# Changing a minibinder against a carotenoid oxygenase

The target is a carotenoid oxygenase from Candidatus Roizmanbacteria.

Target sequence: MKTIIFDFDGTIADTWKVVIKILKEKEEEWGLPAITKETFADFRGKPFLELIKKYNIVLLKLPFVVSKTQKELKSRMVQVSLFKGVKEVIMNLKKREYHLGILTTNSKENVLFFLKRHGLDVFDFIQSEPSLLGKDKALRKILDKNSLEPTEVLYIGDEIRDIDACKENNVKIISVTWGFNTKDILKTNNPDFLVDHPSEILKIIGE

Starting binder: MSYDVSKFTFKDFFKIAEKITEEELKKLEKILKEQGIKKAEKALIMLIKQKFDPDGKLAKELIKYLKKQ

A model of the two together, with the target as the first chain:
């Protein structure tokens, strides 16, 4: 049995659409830079240190903004949608009897709520790992806990961090372009595969 | 724990900041009120270093940023 591990935010769930909506609604109240197409592209594709300089960001304000955003997001989880075509792929893989997991920095409670609401309570495990800097170690823990060889595992994610974690663990990754990081930044980080549409995942895995 | 700070994104900061507890935020607010913004910003950078930045690479860059403010 092959194991397939998904990231959640930006891969399965369009969480960032709701986060951007919150930030846009609160921009004056919270003193944020205006959310435009240019601002959004910057935040998806440019380094943090470049952006704080460009937008003259008050560093001390950021953790309070994040805390407020998290509180708003929790009350708006019903607004978080699936990415188009992702449910079909997941259900197809479940029908083929793949072992399915989620590795996420989101709370397990938010993930379970989302999955139940969308009829996707089909995952064999959900690993909530709160630390971005520990995703490579979290993936290793999953491999060890489940006695999985890296060659038996395929990872699906939308960020550079997913690529880095997979390389550290010798796990193959399909990078998806519909999530947070832009296609250009994903491509320059040399994923094993890069897809623009969920149906391409099934072509890579094969029949 | 090794990472490339030049690849650090706003999403990365968001996820770091999610791990700052309500108690820690209250401490930062108290420092701000009692000791001023420079002390509060220093406390924030130390908190980030303690939790996520063991080599101090991000902290060093944030200190540079604050000095230019």

Every structure and every shift in binding described here comes from calculation, not from experiment.

## 1. A17G and L25I

Predicted affinity decreases with A17G and L25I, so the starting binder remains the current lead. In binder helix 1, A17 rests against target P63 and V66, whereas glycine only grazes V66. In helix 2, isoleucine keeps the contact L25 has with target F64 but loses P63. Both changes thin the cover over one nonpolar patch, and either could be responsible.

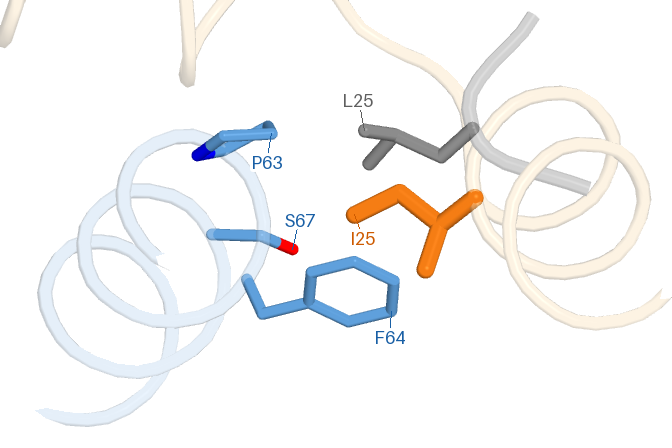
Binder change L25I, with the old side chain in gray, the new one in orange, and target P63, F64 and S67 in blue. In every panel, a dashed line is a polar contact in that particular model; the text follows the consensus of the predictions, so the two can differ.

## 2. F13S and L44N

The pair F13S and L44N is computed to be strongly unfavorable and is dropped. In the current lead, binder F13 meets target F48, L62 and P63, while binder L44, in helix 3, meets target L59, L60 and P63. The new design cannot be placed reliably, so its contacts are unknown. Small polar side chains probably suit this greasy surface poorly.

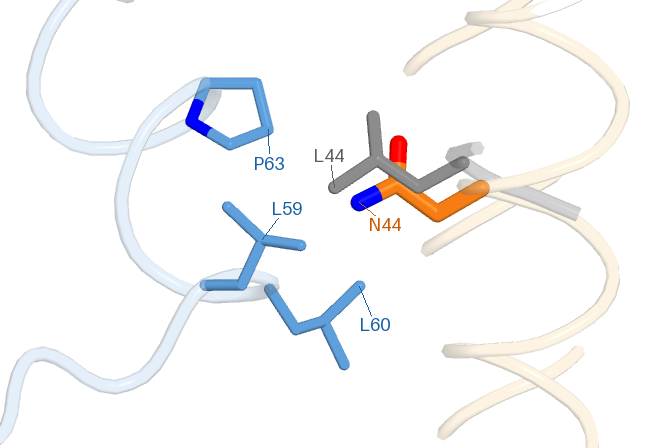
L44N laid onto the earlier pose, beside target L59, L60 and P63.

## 3. L62P

With binder L62P, computed binding goes down sharply, and the current lead stands. The leucine sits in helix 4 against target L59; the proline design has no trustworthy bound structure. Proline lacks the backbone hydrogen a helix needs, so the damage may extend to the fold itself.

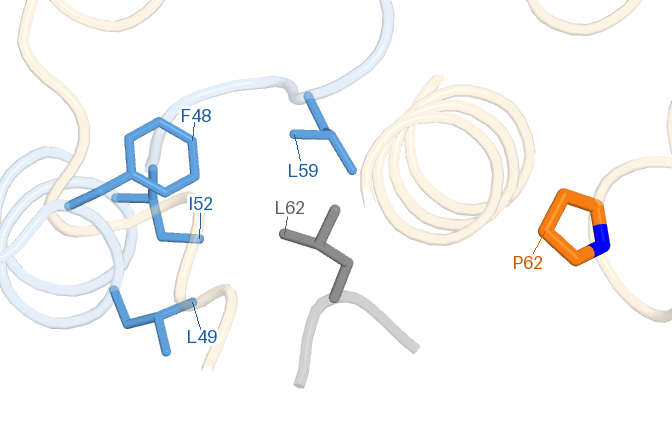
L62P overlaid on the earlier pose, with target F48, L49, I52 and L59.

## 4. S6P and A17L

S6P with A17L is predicted to be neutral and is not adopted. Binder loop position 6 only brushes target P47, as either serine or proline. Binder L17 keeps target P63 and V66 and adds L62. Elsewhere, binder E18 gains a contact while F10 and I45 lose some, so gains and losses may cancel.

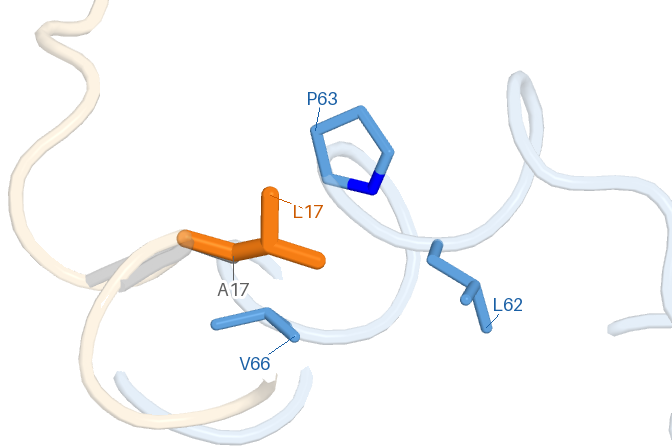
A17L beside target L62, P63 and V66.

## 5. L25R and L32Q

L25R and L32Q leave predicted affinity about the same, and neither is kept. Arginine still lies against target P63 and F64, presumably through its nonpolar stem, and adds a hydrogen bond to S67. Glutamine preserves the contact with target L60. Binder E22, however, loses its bonds to target S67 and K71, which may offset the gain.

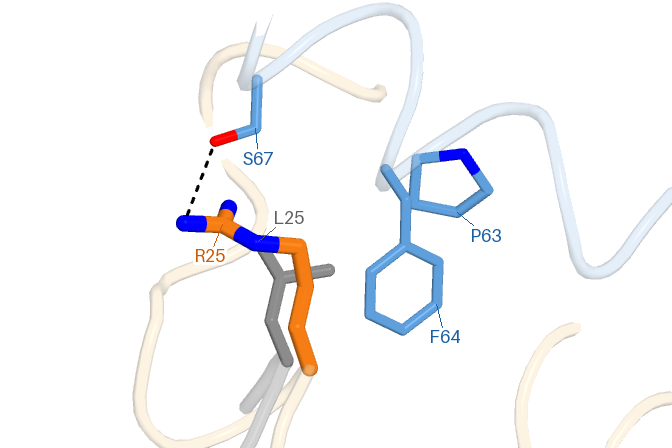
L25R with target P63, F64 and S67.

## 6. F52D

F52D is favored by the calculation, and this design becomes the current lead. The phenylalanine, in a binder loop, hardly reaches target S131 and L133. Aspartate settles against target S131 and hydrogen bonds to both it and the backbone of L132. Binder I16 and P54 also gain contacts with target L132 and L133, respectively, although a few others disappear. This target segment seems to offer hydrogen-bond donors that a carboxylate can use and a phenyl ring cannot.

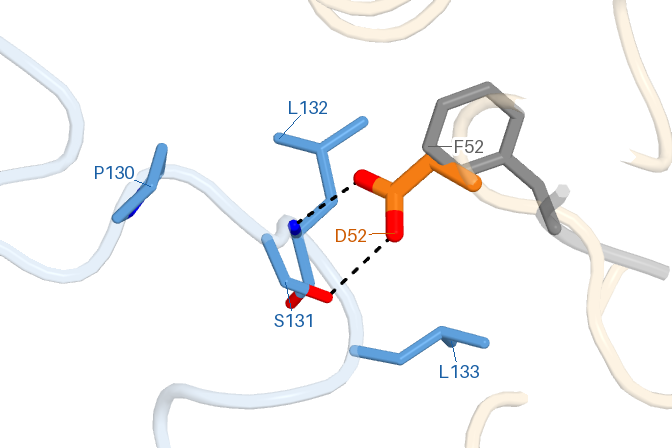
F52D next to target P130, S131, L132 and L133.

## 7. F13I and L25F

Together, F13I and L25F are predicted to be highly deleterious and are discarded. In the current lead, binder F13 touches target F48 and L62, and binder L25 touches target P63 and F64. No dependable arrangement emerges for the new design. Isoleucine may fail to fill the ring's space, or the new phenylalanine may crowd its neighbors; staying hydrophobic is evidently not enough.

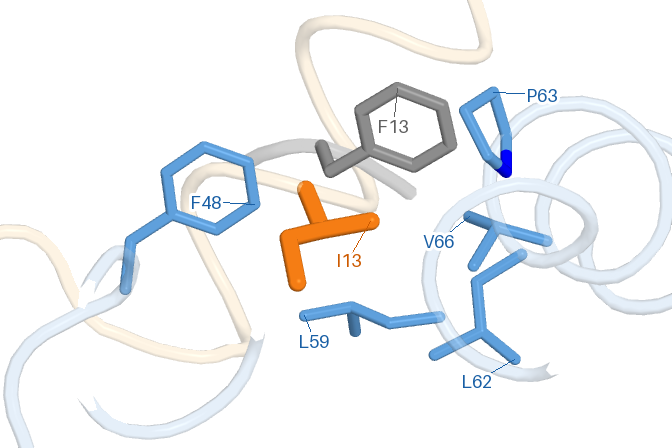
F13I among target F48, L59, L62, P63 and V66.

## 8. A40P and P54W

The calculation strongly disfavors A40P with P54W, so the current lead is unchanged. Binder A40, in helix 3, contacts target L60, and binder loop residue P54 contacts target L133. The new complex is too uncertain to read. Adding a proline could disturb the helix, while replacing one with bulky tryptophan could reshape the loop.

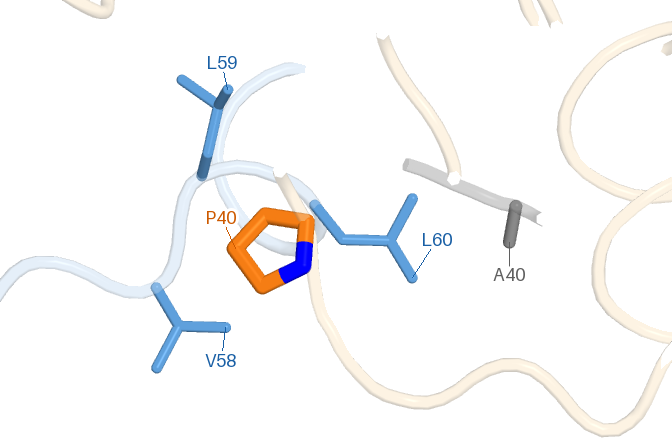
A40P superimposed on the earlier pose, near target V58, L59 and L60.

## 9. L25V and D52L

Predicted affinity decreases greatly with L25V and D52L, and both are rejected. Leucine still touches target S131, but the hydrogen bonds to S131 and the L132 backbone are gone. Valine, like isoleucine earlier, holds target F64 and loses P63. The result fits the value of aspartate seen in design 6, though valine may share the blame.

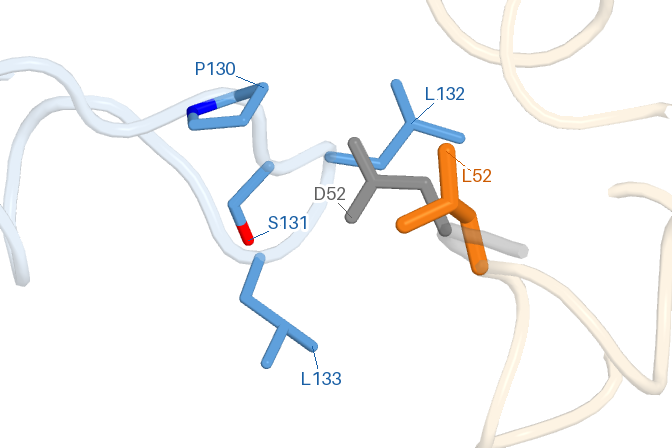
D52L alongside target S131, L132 and L133.

## 10. K7L and E22D

K7L plus E22D is computed to be unfavorable and is set aside. At binder loop position 7, leucine retains the contact with target I160 but gives up lysine's salt bridge to D164 and hydrogen bond to N189. In helix 2, the shorter aspartate keeps the salt bridge to target K71 but misses S67. Either loss of polar pairing could matter.

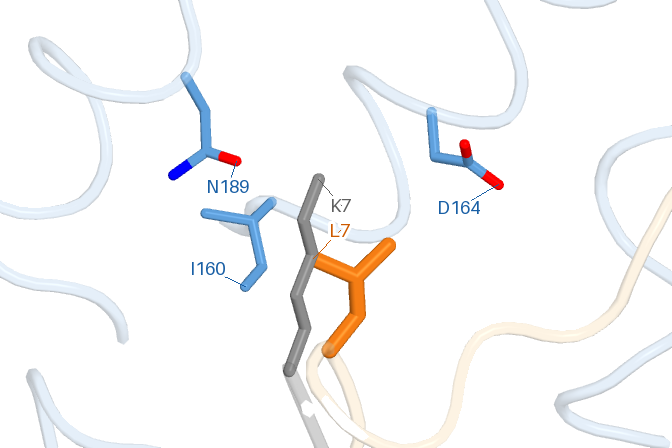
K7L with target I160, D164 and N189.

## 11. K11R and A17L

Computed binding goes up with K11R and A17L, and both join D52 in the current lead. In helix 1, arginine keeps lysine's contacts with target W16 and F180 and its salt bridge to E159, though it no longer packs against E159. Binder A17 reaches only target V66 at this stage, while leucine spans L62, P63 and V66. Fuller nonpolar coverage is a plausible explanation, but A17L also appears in neutral design 4, so it cannot take sole credit.

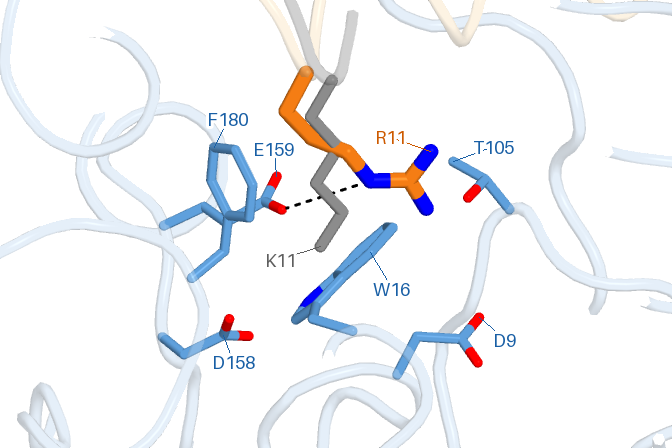
K11R among target W16, D158, E159 and F180.

## 12. P54M

On its own, P54M is predicted to be deleterious, so proline stays. Proline rests on target L133, whereas methionine only skims L132 and L133. Binder D52 also loses its hydrogen bond to target S131. The rigid proline may hold this loop in a shape that presents the aspartate well.

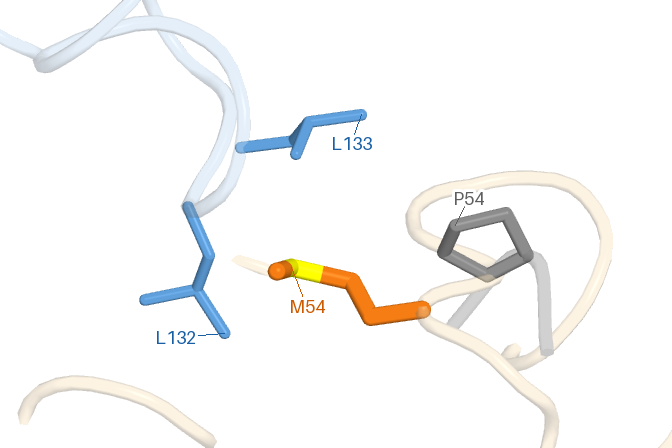
P54M beside target L132 and L133.

## 13. F13Y

Computed binding is essentially unchanged by F13Y, and the current lead keeps phenylalanine. Both rings contact target F48 and L62, so the added hydroxyl appears tolerated. Alongside the serine and isoleucine designs, this suggests a preference for an aromatic ring, although each of those carries a second change.

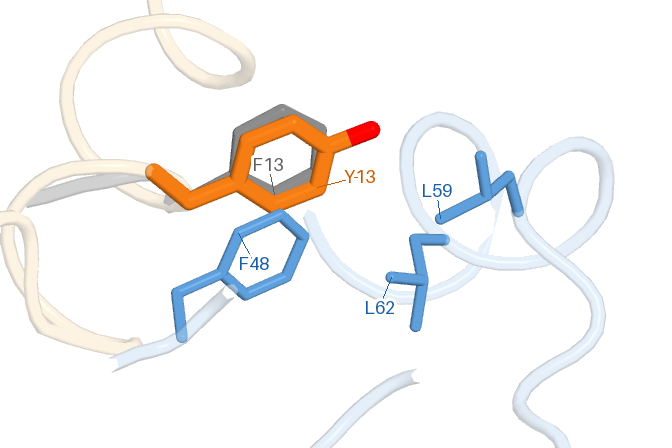
F13Y with target F48, L59 and L62.

## 14. F8L and L17G

F8L and L17G are heavily disfavored by the calculation and are not carried forward. At binder loop position 8, leucine preserves the backbone hydrogen bond with target F48 but loses the ring's contacts with L132, L133 and R161. Glycine gives up target L62 and P63, scarcely meets V66, and may also loosen helix 1. Two patches lose cover at once, so their effects cannot be separated.

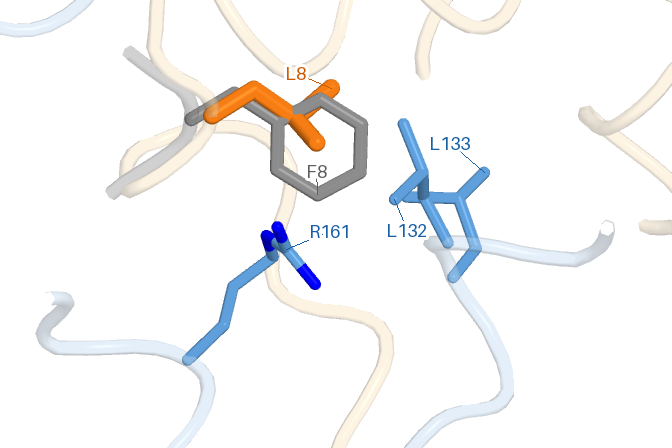
F8L near target L132, L133 and R161.

## 15. R11V and K19Q

Predicted affinity increases with R11V and K19Q, making this design the current lead. Valine keeps the contacts with target W16 and F180 without arginine's salt bridge to E159, suggesting that nonpolar contact suffices here. Binder position 19, also in helix 1, stays at the fringe of target P130 and S131. Binder F10, D12 and F14 gain packing against target F180, R161 and W16, respectively, while other contacts vanish. The contacts do not reveal which change helps.

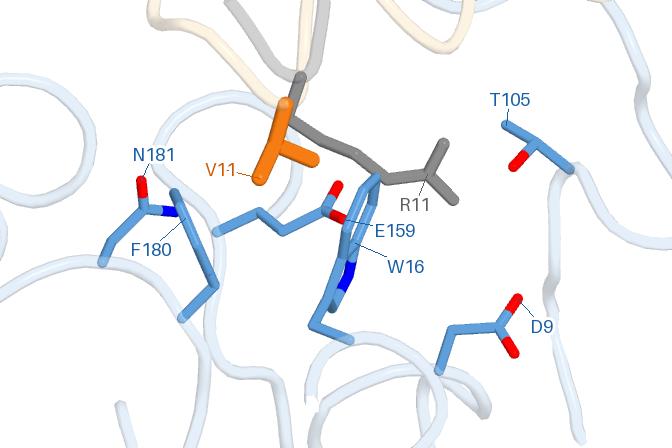
R11V among target W16, T105, E159 and F180.

## What this target wants from a binder

Design 15 is the best overall. It differs from the start by K11V, A17L, K19Q and F52D, and its predicted binding is far better.

Final binder: MSYDVSKFTFVDFFKILEQITEEELKKLEKILKEQGIKKAEKALIMLIKQKDDPDGKLAKELIKYLKKQ

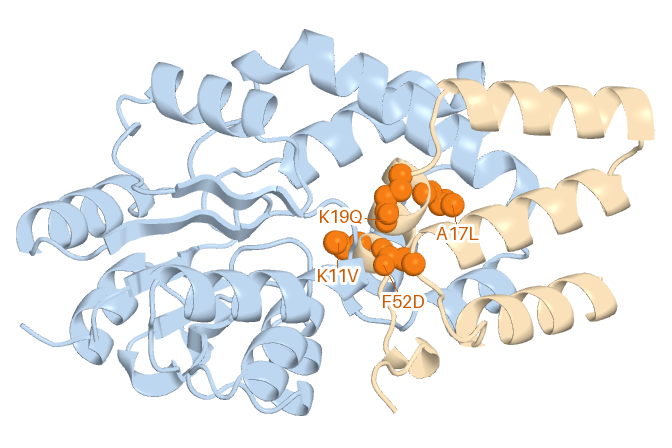
The whole final complex, with the target in pale blue, the binder in pale orange and side chains that differ from the start as orange spheres.

The predictions favor broad nonpolar coverage of target F48 and the helical face from L59 to V66. The binder supplies it with an aromatic ring at 13 and leucines at 17, 25, 44 and 62, though arginine appears tolerable at 25. They also favor keeping binder F8, and a side chain at 11 that reaches target W16 and F180, with no charge required.

The clearest polar preference is aspartate at binder 52, bonded to target S131 and the nearby backbone and supported by binder P54. Binder K7 and E22 seem worth retaining for target N189 and K71.

The calculations disfavor proline at binder 62 and methionine at 54. On the less certain evidence of paired changes, they also argue against glycine at 17, proline at 40, branching next to the backbone at 13 or 25, and small polar residues at 13 or 44.